Changing a minibinder for a yippee-like protein

The target is a yippee-like protein from Musa.

Target sequence: MAAQDAGRVAAGRPGPRVYSCRNCRTHISRSDKIIAETQELHGPATLFYRAVNIYMGPEQDWRLLAGGLCRVADVYCCGCDECLGWKYTRSHDVPNMFKVGKFCIDSPKIVVE

Starting binder: MRRYTRRELRRMFLRVMRRALNRRFGISDAIADRLVEEMESPVEFYTADMLIEYIKQLEEVLQ

Computed backbone of the complex, before any changes:
């Protein structure tokens, strides 16, 4: 019977759903900005086109992530300073180059509203 | 050995990337189209040799 895991929207709700920080409920992104659900080394994540109410740390050196060698900058919630995930700043390999400029947010750290 | 123009190679690259986004990453048709559209501008700067190598890499992940 559950159409989606959000539970509050059974069907027919107009407009995109909002994803918020689990800690402080600050608005982070929306369902119409989702590119894909991914499995990262530290757990499930949601890849978004855009994120709001976040700030970024410095670009890190090359790291080996689930999708290959990348450079990233950590992404923090403006409301509570929790590290939510990262923004891809560079990709070494071709299949993952579409991720550059996109936000990989730990799925357990956000909730749909 | 086939010879392709750079323009033809760019089209081939974007087409194979589109397929990889869908099949390898499970990205919907609509989103994959948008991602490929975003890539059109940077791809204009790729040499033919880069495009040949990149198509090869994409085909490898599709196997």
């Amino acid at each position: 019977m559950a159409a989606q895991d959000a539970g509050r929207v059974a069907a027919g709700r107009p407009g995109p759903r909002v994803y918020s920080c689990r800690n402080c409920r600050t608005h982070i992104s929306r369902s119409d900005k989702i590119i894909a659900e991914t499995q990262e080394l530290h757990g499930p994540a949601t890849l978004f086109y855009r994120a709001v109410n976040i700030y970024m740390g410095p670009e890190q050196d090359w790291r080996l992530l689930a999708g290959g060698l990348c450079r990233v900058a950590d992404v923090y919630c403006c409301g509570c300073d929790e590290c939510l995930g990262w923004k891809y700043t560079r990709s070494h390999d071709v299949p993952n180059m579409f991720k550059v400029g996109k936000f990989c947010i730990d799925s357990p750290k956000i909730v749909v509203e | 050995m086939r010879r392709y123009t750079r323009r033809e190679l760019r089209r081939m690259f974007l087409r194979v990337m589109r397929r990889a986004l869908n099949r390898r990453f499970g990205i919907s048709d609509a989103i994959a189209d948008r991602l490929v559209e975003e890539m059109e501008s940077p791809v204009e700067f790729y040499t033919a040799d880069m495009l040949i190598e990149y198509i090869k890499q994409l085909e490898e992940v599709l196997q």

All structures here are computer models, and every binding outcome is predicted from them rather than measured.

Q: In the starting binder, our baseline, L21 touches target F98, I27 target I35 and F98, I31 target I35, and Y54 target V94. Predict the outcome of L21W+I27F+I31V+Y54W on complex formation.

A: It is predicted to be strongly disfavoured, with no reliable placement of the binder. Three larger rings may crowd these hydrophobic contacts, but no single change can be blamed.

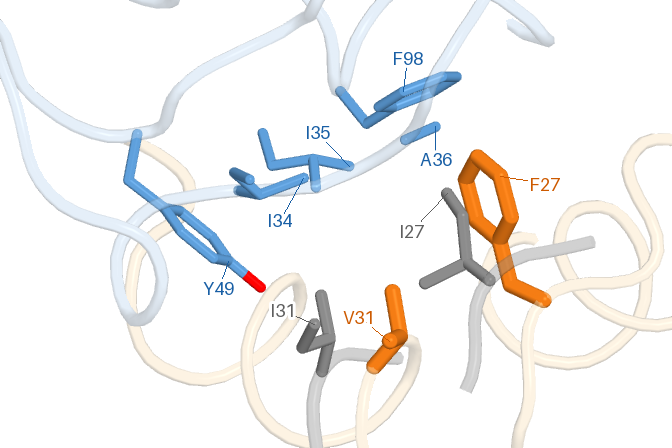
I27F and I31V near target I35, Y49 and F98, with old side chains gray, new ones orange and target residues blue. The close-ups each come from a single predicted structure, whose polar contacts are dashed; only those that persist from model to model count as bonds in the text.

Q: Binder M1, at the chain's tip, has no lasting target contact. Classify the effect of M1L on binding.

A: Predicted binding increases, and this candidate becomes the baseline. L1 also stays off the target, while binder M17 and M39 lose touch with target M97. The contacts do not explain the gain.

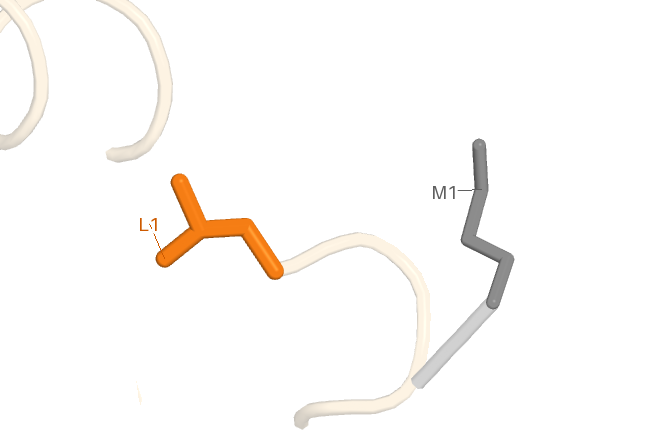
M1L, with no target residue close enough to draw.

Q: Binder F13 grazes target V94, F25 meets target P95, N96 and F98, and L58 meets target V94 and P95. Binder E38 lies against target Y49 and forms a salt bridge with target K102. Is F13I+F25Y+E38D+L58F better, worse or the same?

A: Much worse, by prediction, and the model cannot settle on a complex. A shortened acid might miss the lysine, though the other changes could also contribute.

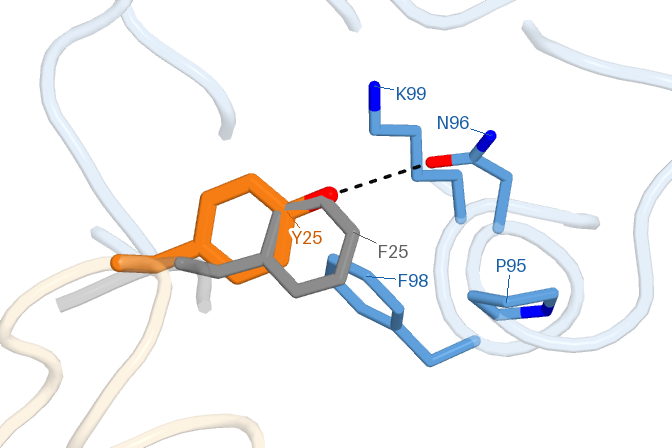
F25Y beside target P95, N96, F98 and K99.

Q: Binder R34, on helix 2, rests against target Y49, and F25, I27 and E38 sit as before. What does F25Y+I27E+R34L+E38D do to complex formation?

A: It is predicted to be heavily disfavoured, and no dependable complex emerges. Burying a charge against target I35 and F98 is one plausible cost among several.

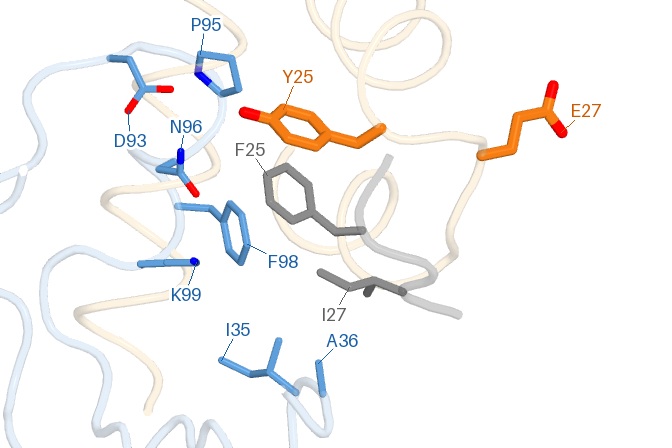
F25Y and I27E near target I35, P95 and F98.

Q: Binder I27 lies in the loop after helix 1, touching target I35 and F98. Does I27Y alone increase binding, decrease it or leave it unchanged?

A: Predicted binding decreases sharply. Y27 keeps both partners, but binder F25 loses target F98 and binder V61 loses target P95. On helix 2, L35 reaches target F98, E38 pairs with target R50, and R34 nears the like charge of target K33. The bulky ring probably shifts its neighbours out of place.

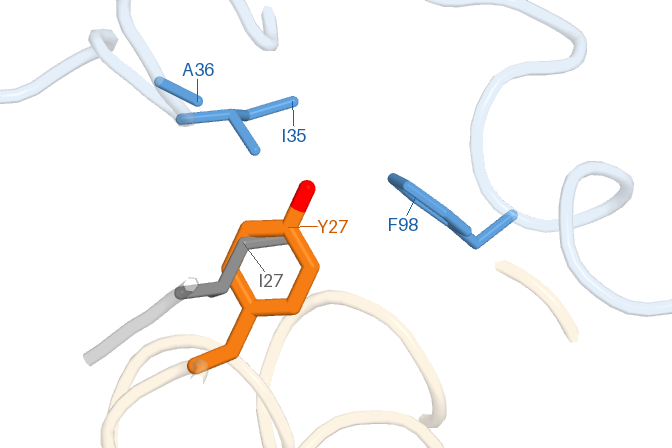
I27Y beside target I35, A36 and F98.

Q: Binder M17, on helix 1, only brushes target V94 in this baseline. How does M17Y compare?

A: It is predicted to bind about the same, so M17 stays. Y17 skims target V94, M97 and F98. Binder F13 settles against target V94, and binder L35 trades target I35 for F98. There seems to be room for a ring, but little to gain.

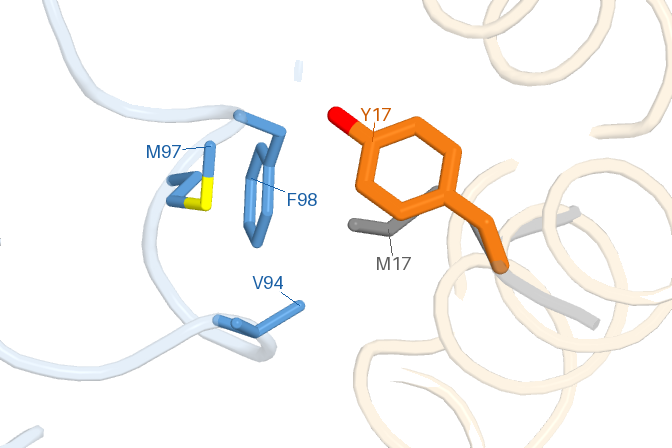
M17Y beside target V94, M97 and F98.

Q: On binder helix 3, Q57 touches target V94 and hydrogen-bonds to its backbone, while L58 covers target V94 and P95. Binder I27 and R34 keep their partners. Predict the outcome of I27R+R34L+Q57Y+L58R.

A: Complex formation is predicted to be strongly disfavoured, leaving the binder's position uncertain. Arginines probably suit these greasy contacts poorly, and the hydrogen bond may be lost too.

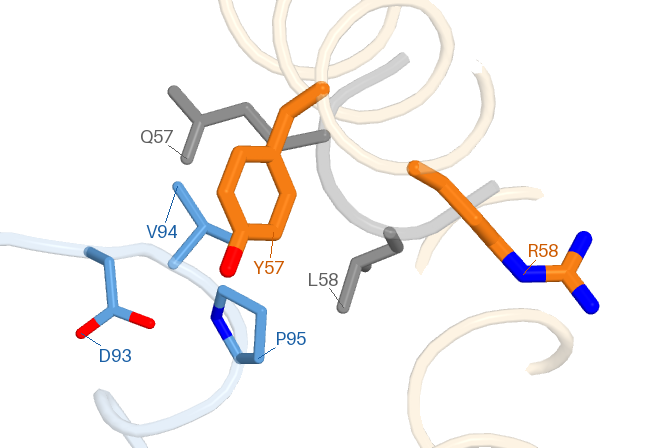
Q57Y and L58R near target D93, V94 and P95.

Q: Binder E38 leans on target Y49 and pairs with target K102. Classify the effect of E38D alone.

A: A large decrease in binding is predicted. D38 hardly reaches target Y49 and the salt bridge disappears, although binder Y54 gains target M97. Aspartate keeps the charge but is one carbon shorter, so reach appears to matter. This change could by itself account for the earlier candidates containing it.

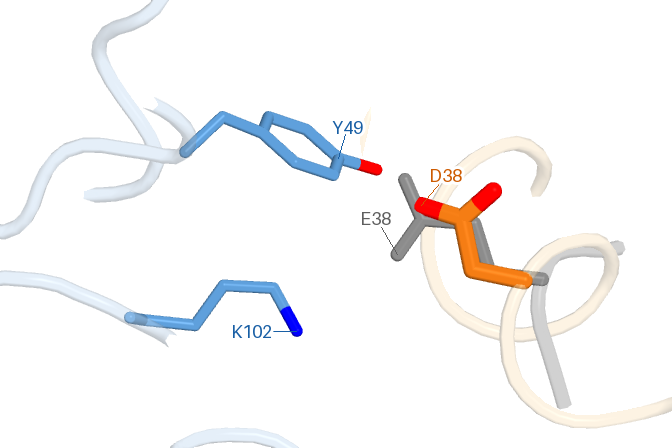
E38D with target Y49 and K102.

Q: With binder E38 still meeting target Y49 and K102, is E38V better, worse or the same?

A: Far worse in the prediction, with no trustworthy binding arrangement. Valine is both short and uncharged, which supports the inference that this position needs a long acid.

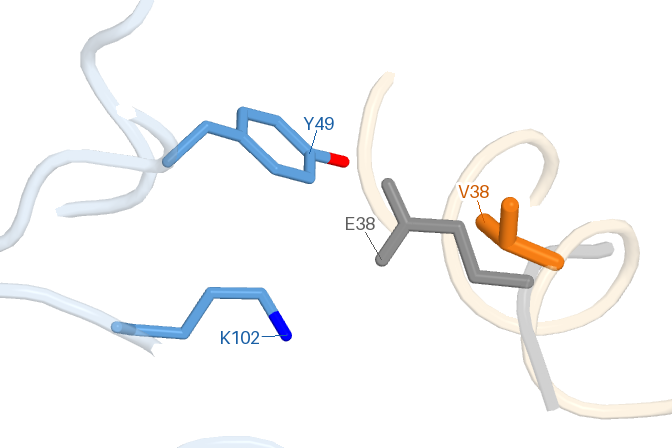
E38V with target Y49 and K102.

Q: Binder L35, on helix 2, nestles against target I35 and Y49. What is the outcome of L35F for complex formation?

A: It is predicted to be strongly disfavoured, and the model finds no convincing fit. Both side chains are hydrophobic, so the likely difficulty is fitting a broad, rigid ring into a space suited to leucine.

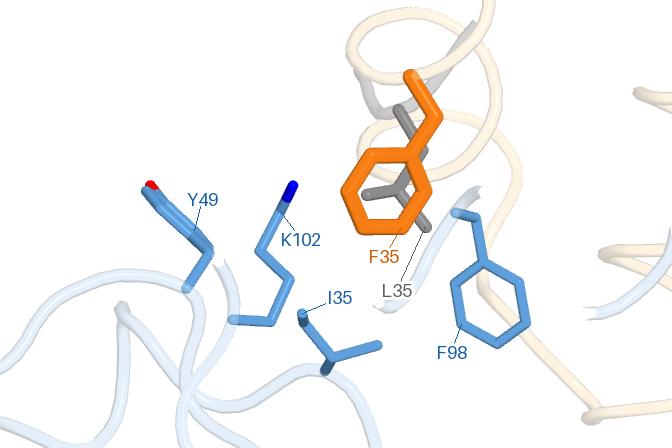
L35F among target I35, Y49, F98 and K102.

Q: Binder A30 and S41 make no consistent target contact, loop residue Y46 touches target M97, and Y54 touches target V94. Classify the effect of A30G+S41E+Y46W+Y54G.

A: Predicted binding increases, and all four changes enter the baseline. W46 spans target V94 and M97, G54 only grazes V94, and G30 and E41 stay clear. Binder F13, M17 and Q57 gain target V94, M97 and P95, respectively. Tryptophan may fill space vacated by Y54, but the credit belongs to the set.

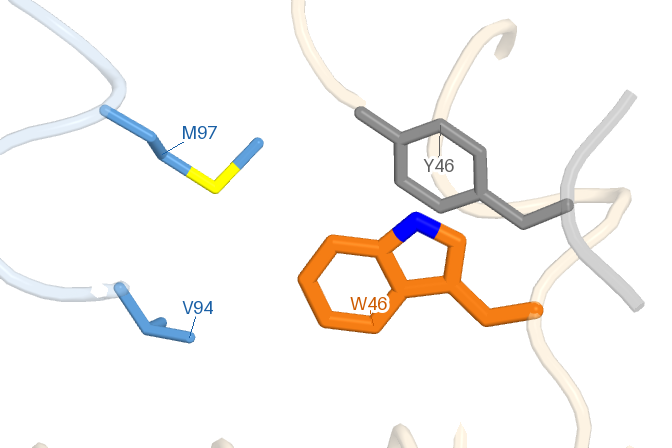
Y46W beside target V94 and M97.

Q: Binder L21, F25 and I27 surround target F98, with F25 also on target P95. Binder I27 and L35 share target I35, and L35 meets target Y49. How does L21W+F25M+I27Q+L35W compare with the baseline?

A: It is predicted to be much worse, and the binder sits differently. W21 meets target Q39, E40 and L41, M25 meets target Q39, W35 meets target A66, and Q27 has no stable partner. The reshaped face probably no longer matches its original site.

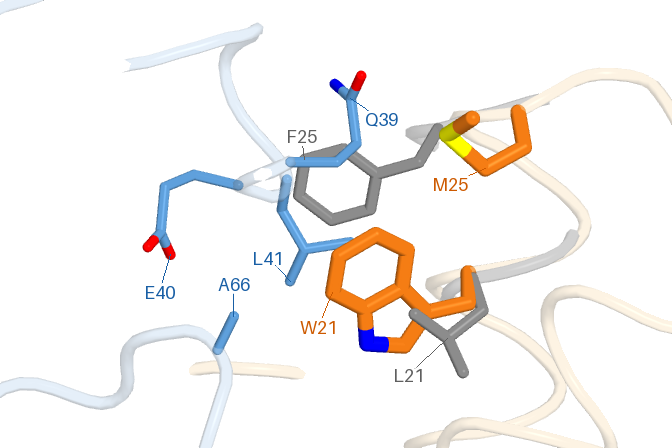
L21W and F25M with target Q39, E40, L41 and A66.

Q: Binder V61 touches target P95, G54 grazes target V94, and F25 and I27 flank target F98. Predict the outcome of F25M+I27E+G54Q+V61W.

A: Complex formation is predicted to be greatly disfavoured, with no credible docking. Losing a ring and adding a charge beside target F98 may hurt, as may extra bulk on helix 3.

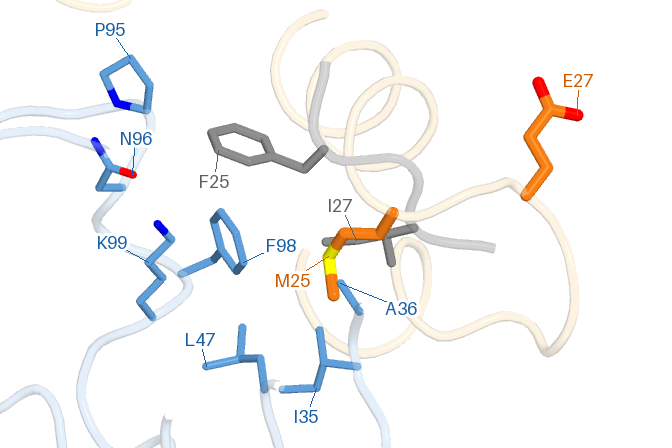
F25M and I27E near target I35, P95 and F98.

Q: Binder M17 now contacts target V94 and M97, L21 target F98, I27 target I35 and F98, and R34 target Y49. Which way does M17V+L21F+I27F+R34F move binding?

A: Predicted binding decreases. The new phenylalanines keep their predecessors' partners, but V17 loses contact, and binder L35 swaps target Y49 for F98. Valine may be too short, and the rings may displace nearby side chains.

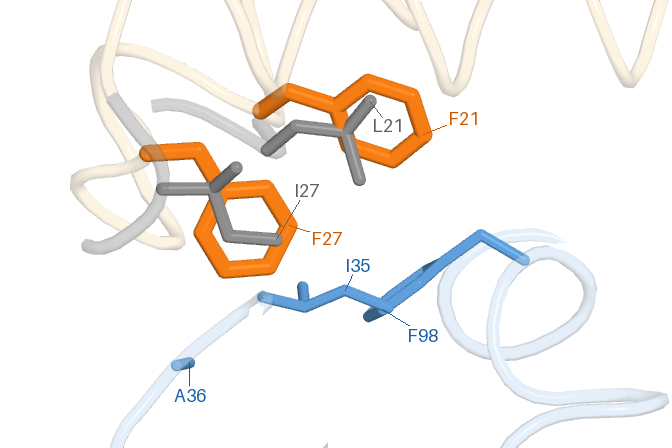
I27F and L21F beside target I35, A36 and F98.

Q: Binder Q57 hydrogen-bonds to the target V94 backbone and touches V94 and P95, while binder L21, I27 and R34 sit as just described. Is L21M+I27H+R34M+Q57K better, worse or the same?

A: Far worse, as modelled. The methionines keep the old partners, but H27 disengages and K57 merely brushes target P95. Binder F25 loses target P95, and binder L35 loses target Y49. Binder R24 reaches target F98 and hydrogen-bonds to target N96, but approaches the positive target K99. The lost hydrophobic contacts and backbone bond probably outweigh these additions.

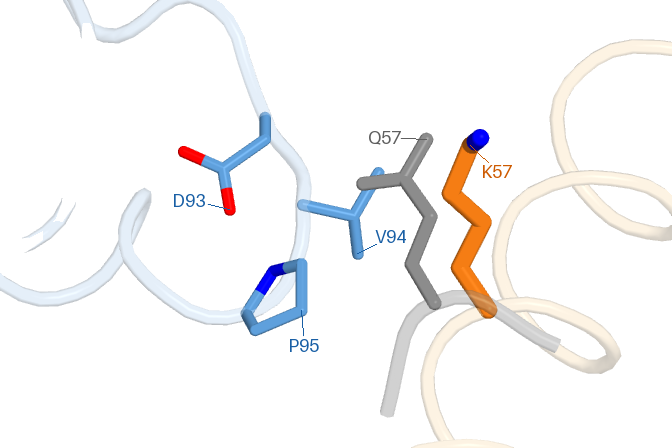
Q57K near target D93, V94 and P95.

Q: Binder F13 touches target V94, I27 meets target I35 and F98, E38 pairs with target K102, and V43 skims target M97. Predict the outcome of F13Y+I27L+E38D+V43T.

A: Complex formation is predicted to be strongly disfavoured, and the binder cannot be placed reliably. E38D was already costly alone, so little can be learned about its companions.

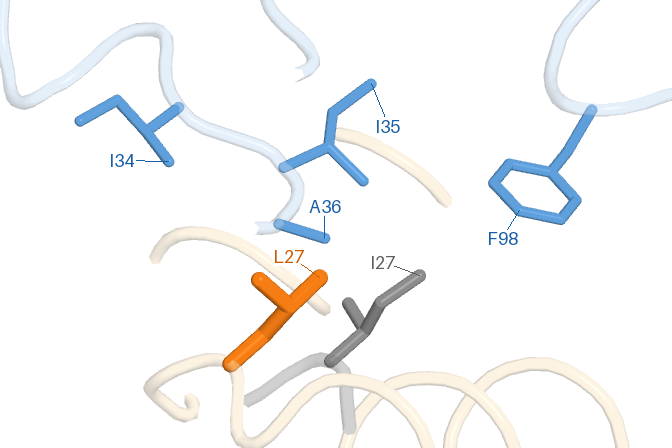
I27L beside target I34, I35, A36 and F98.

Q: Binder M17 lies against target V94 and M97 in the present baseline. Classify the effect of M17Y in this setting.

A: Predicted binding is essentially unchanged, and M17 is kept. Y17 exchanges those contacts for a hydrogen bond to the target F98 backbone, and binder L35 gains target F98. The gains and losses appear to balance.

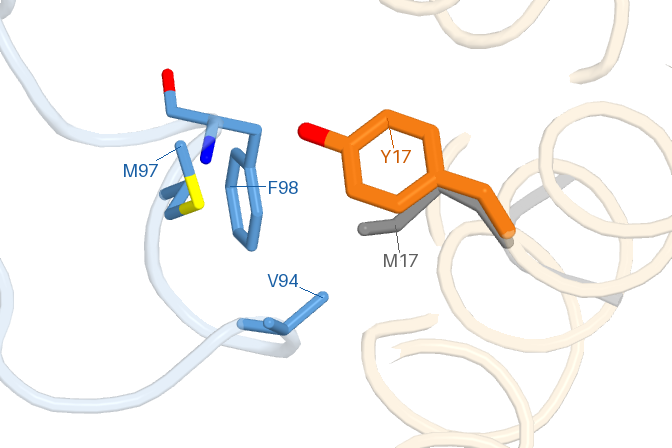
M17Y near target V94, M97 and F98.

The best design carries M1L+A30G+S41E+Y46W+Y54G and is predicted to bind far better than the starting binder, with a confidently modelled interface.

Final binder: LRRYTRRELRRMFLRVMRRALNRRFGISDGIADRLVEEMEEPVEFWTADMLIEGIKQLEEVLQ

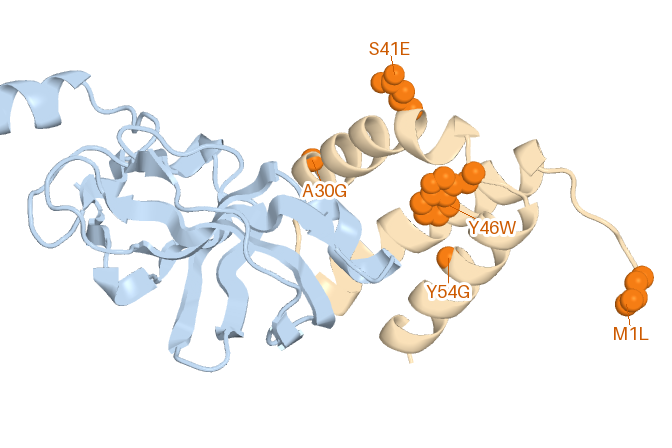
The final complex, with the target pale blue, the binder pale orange and side chains that differ from the start as orange spheres.

The predictions favour a close-fitting hydrophobic face over target V94, P95, M97 and F98. Binder F13, M17, L21, F25, M39, W46, L58 and V61 supply it, and Q57 adds a hydrogen bond to the target backbone. Position 17 accepts methionine or tyrosine, while tryptophan at 46 and glycine at 54 are supported only as part of a group.

Beside that patch, binder I27, I31 and L35 cover target I35, and binder R34 and L35 meet target Y49. The clearest preferences, each from single changes, are for isoleucine over tyrosine at 27, leucine over phenylalanine at 35, and a glutamate at 38 long enough to reach target K102. The predictions argue against rings at 27 and 35 and against shortening or neutralising E38. Less certainly, since such changes came only in combinations, they also discourage polar or charged side chains at 27 and 58.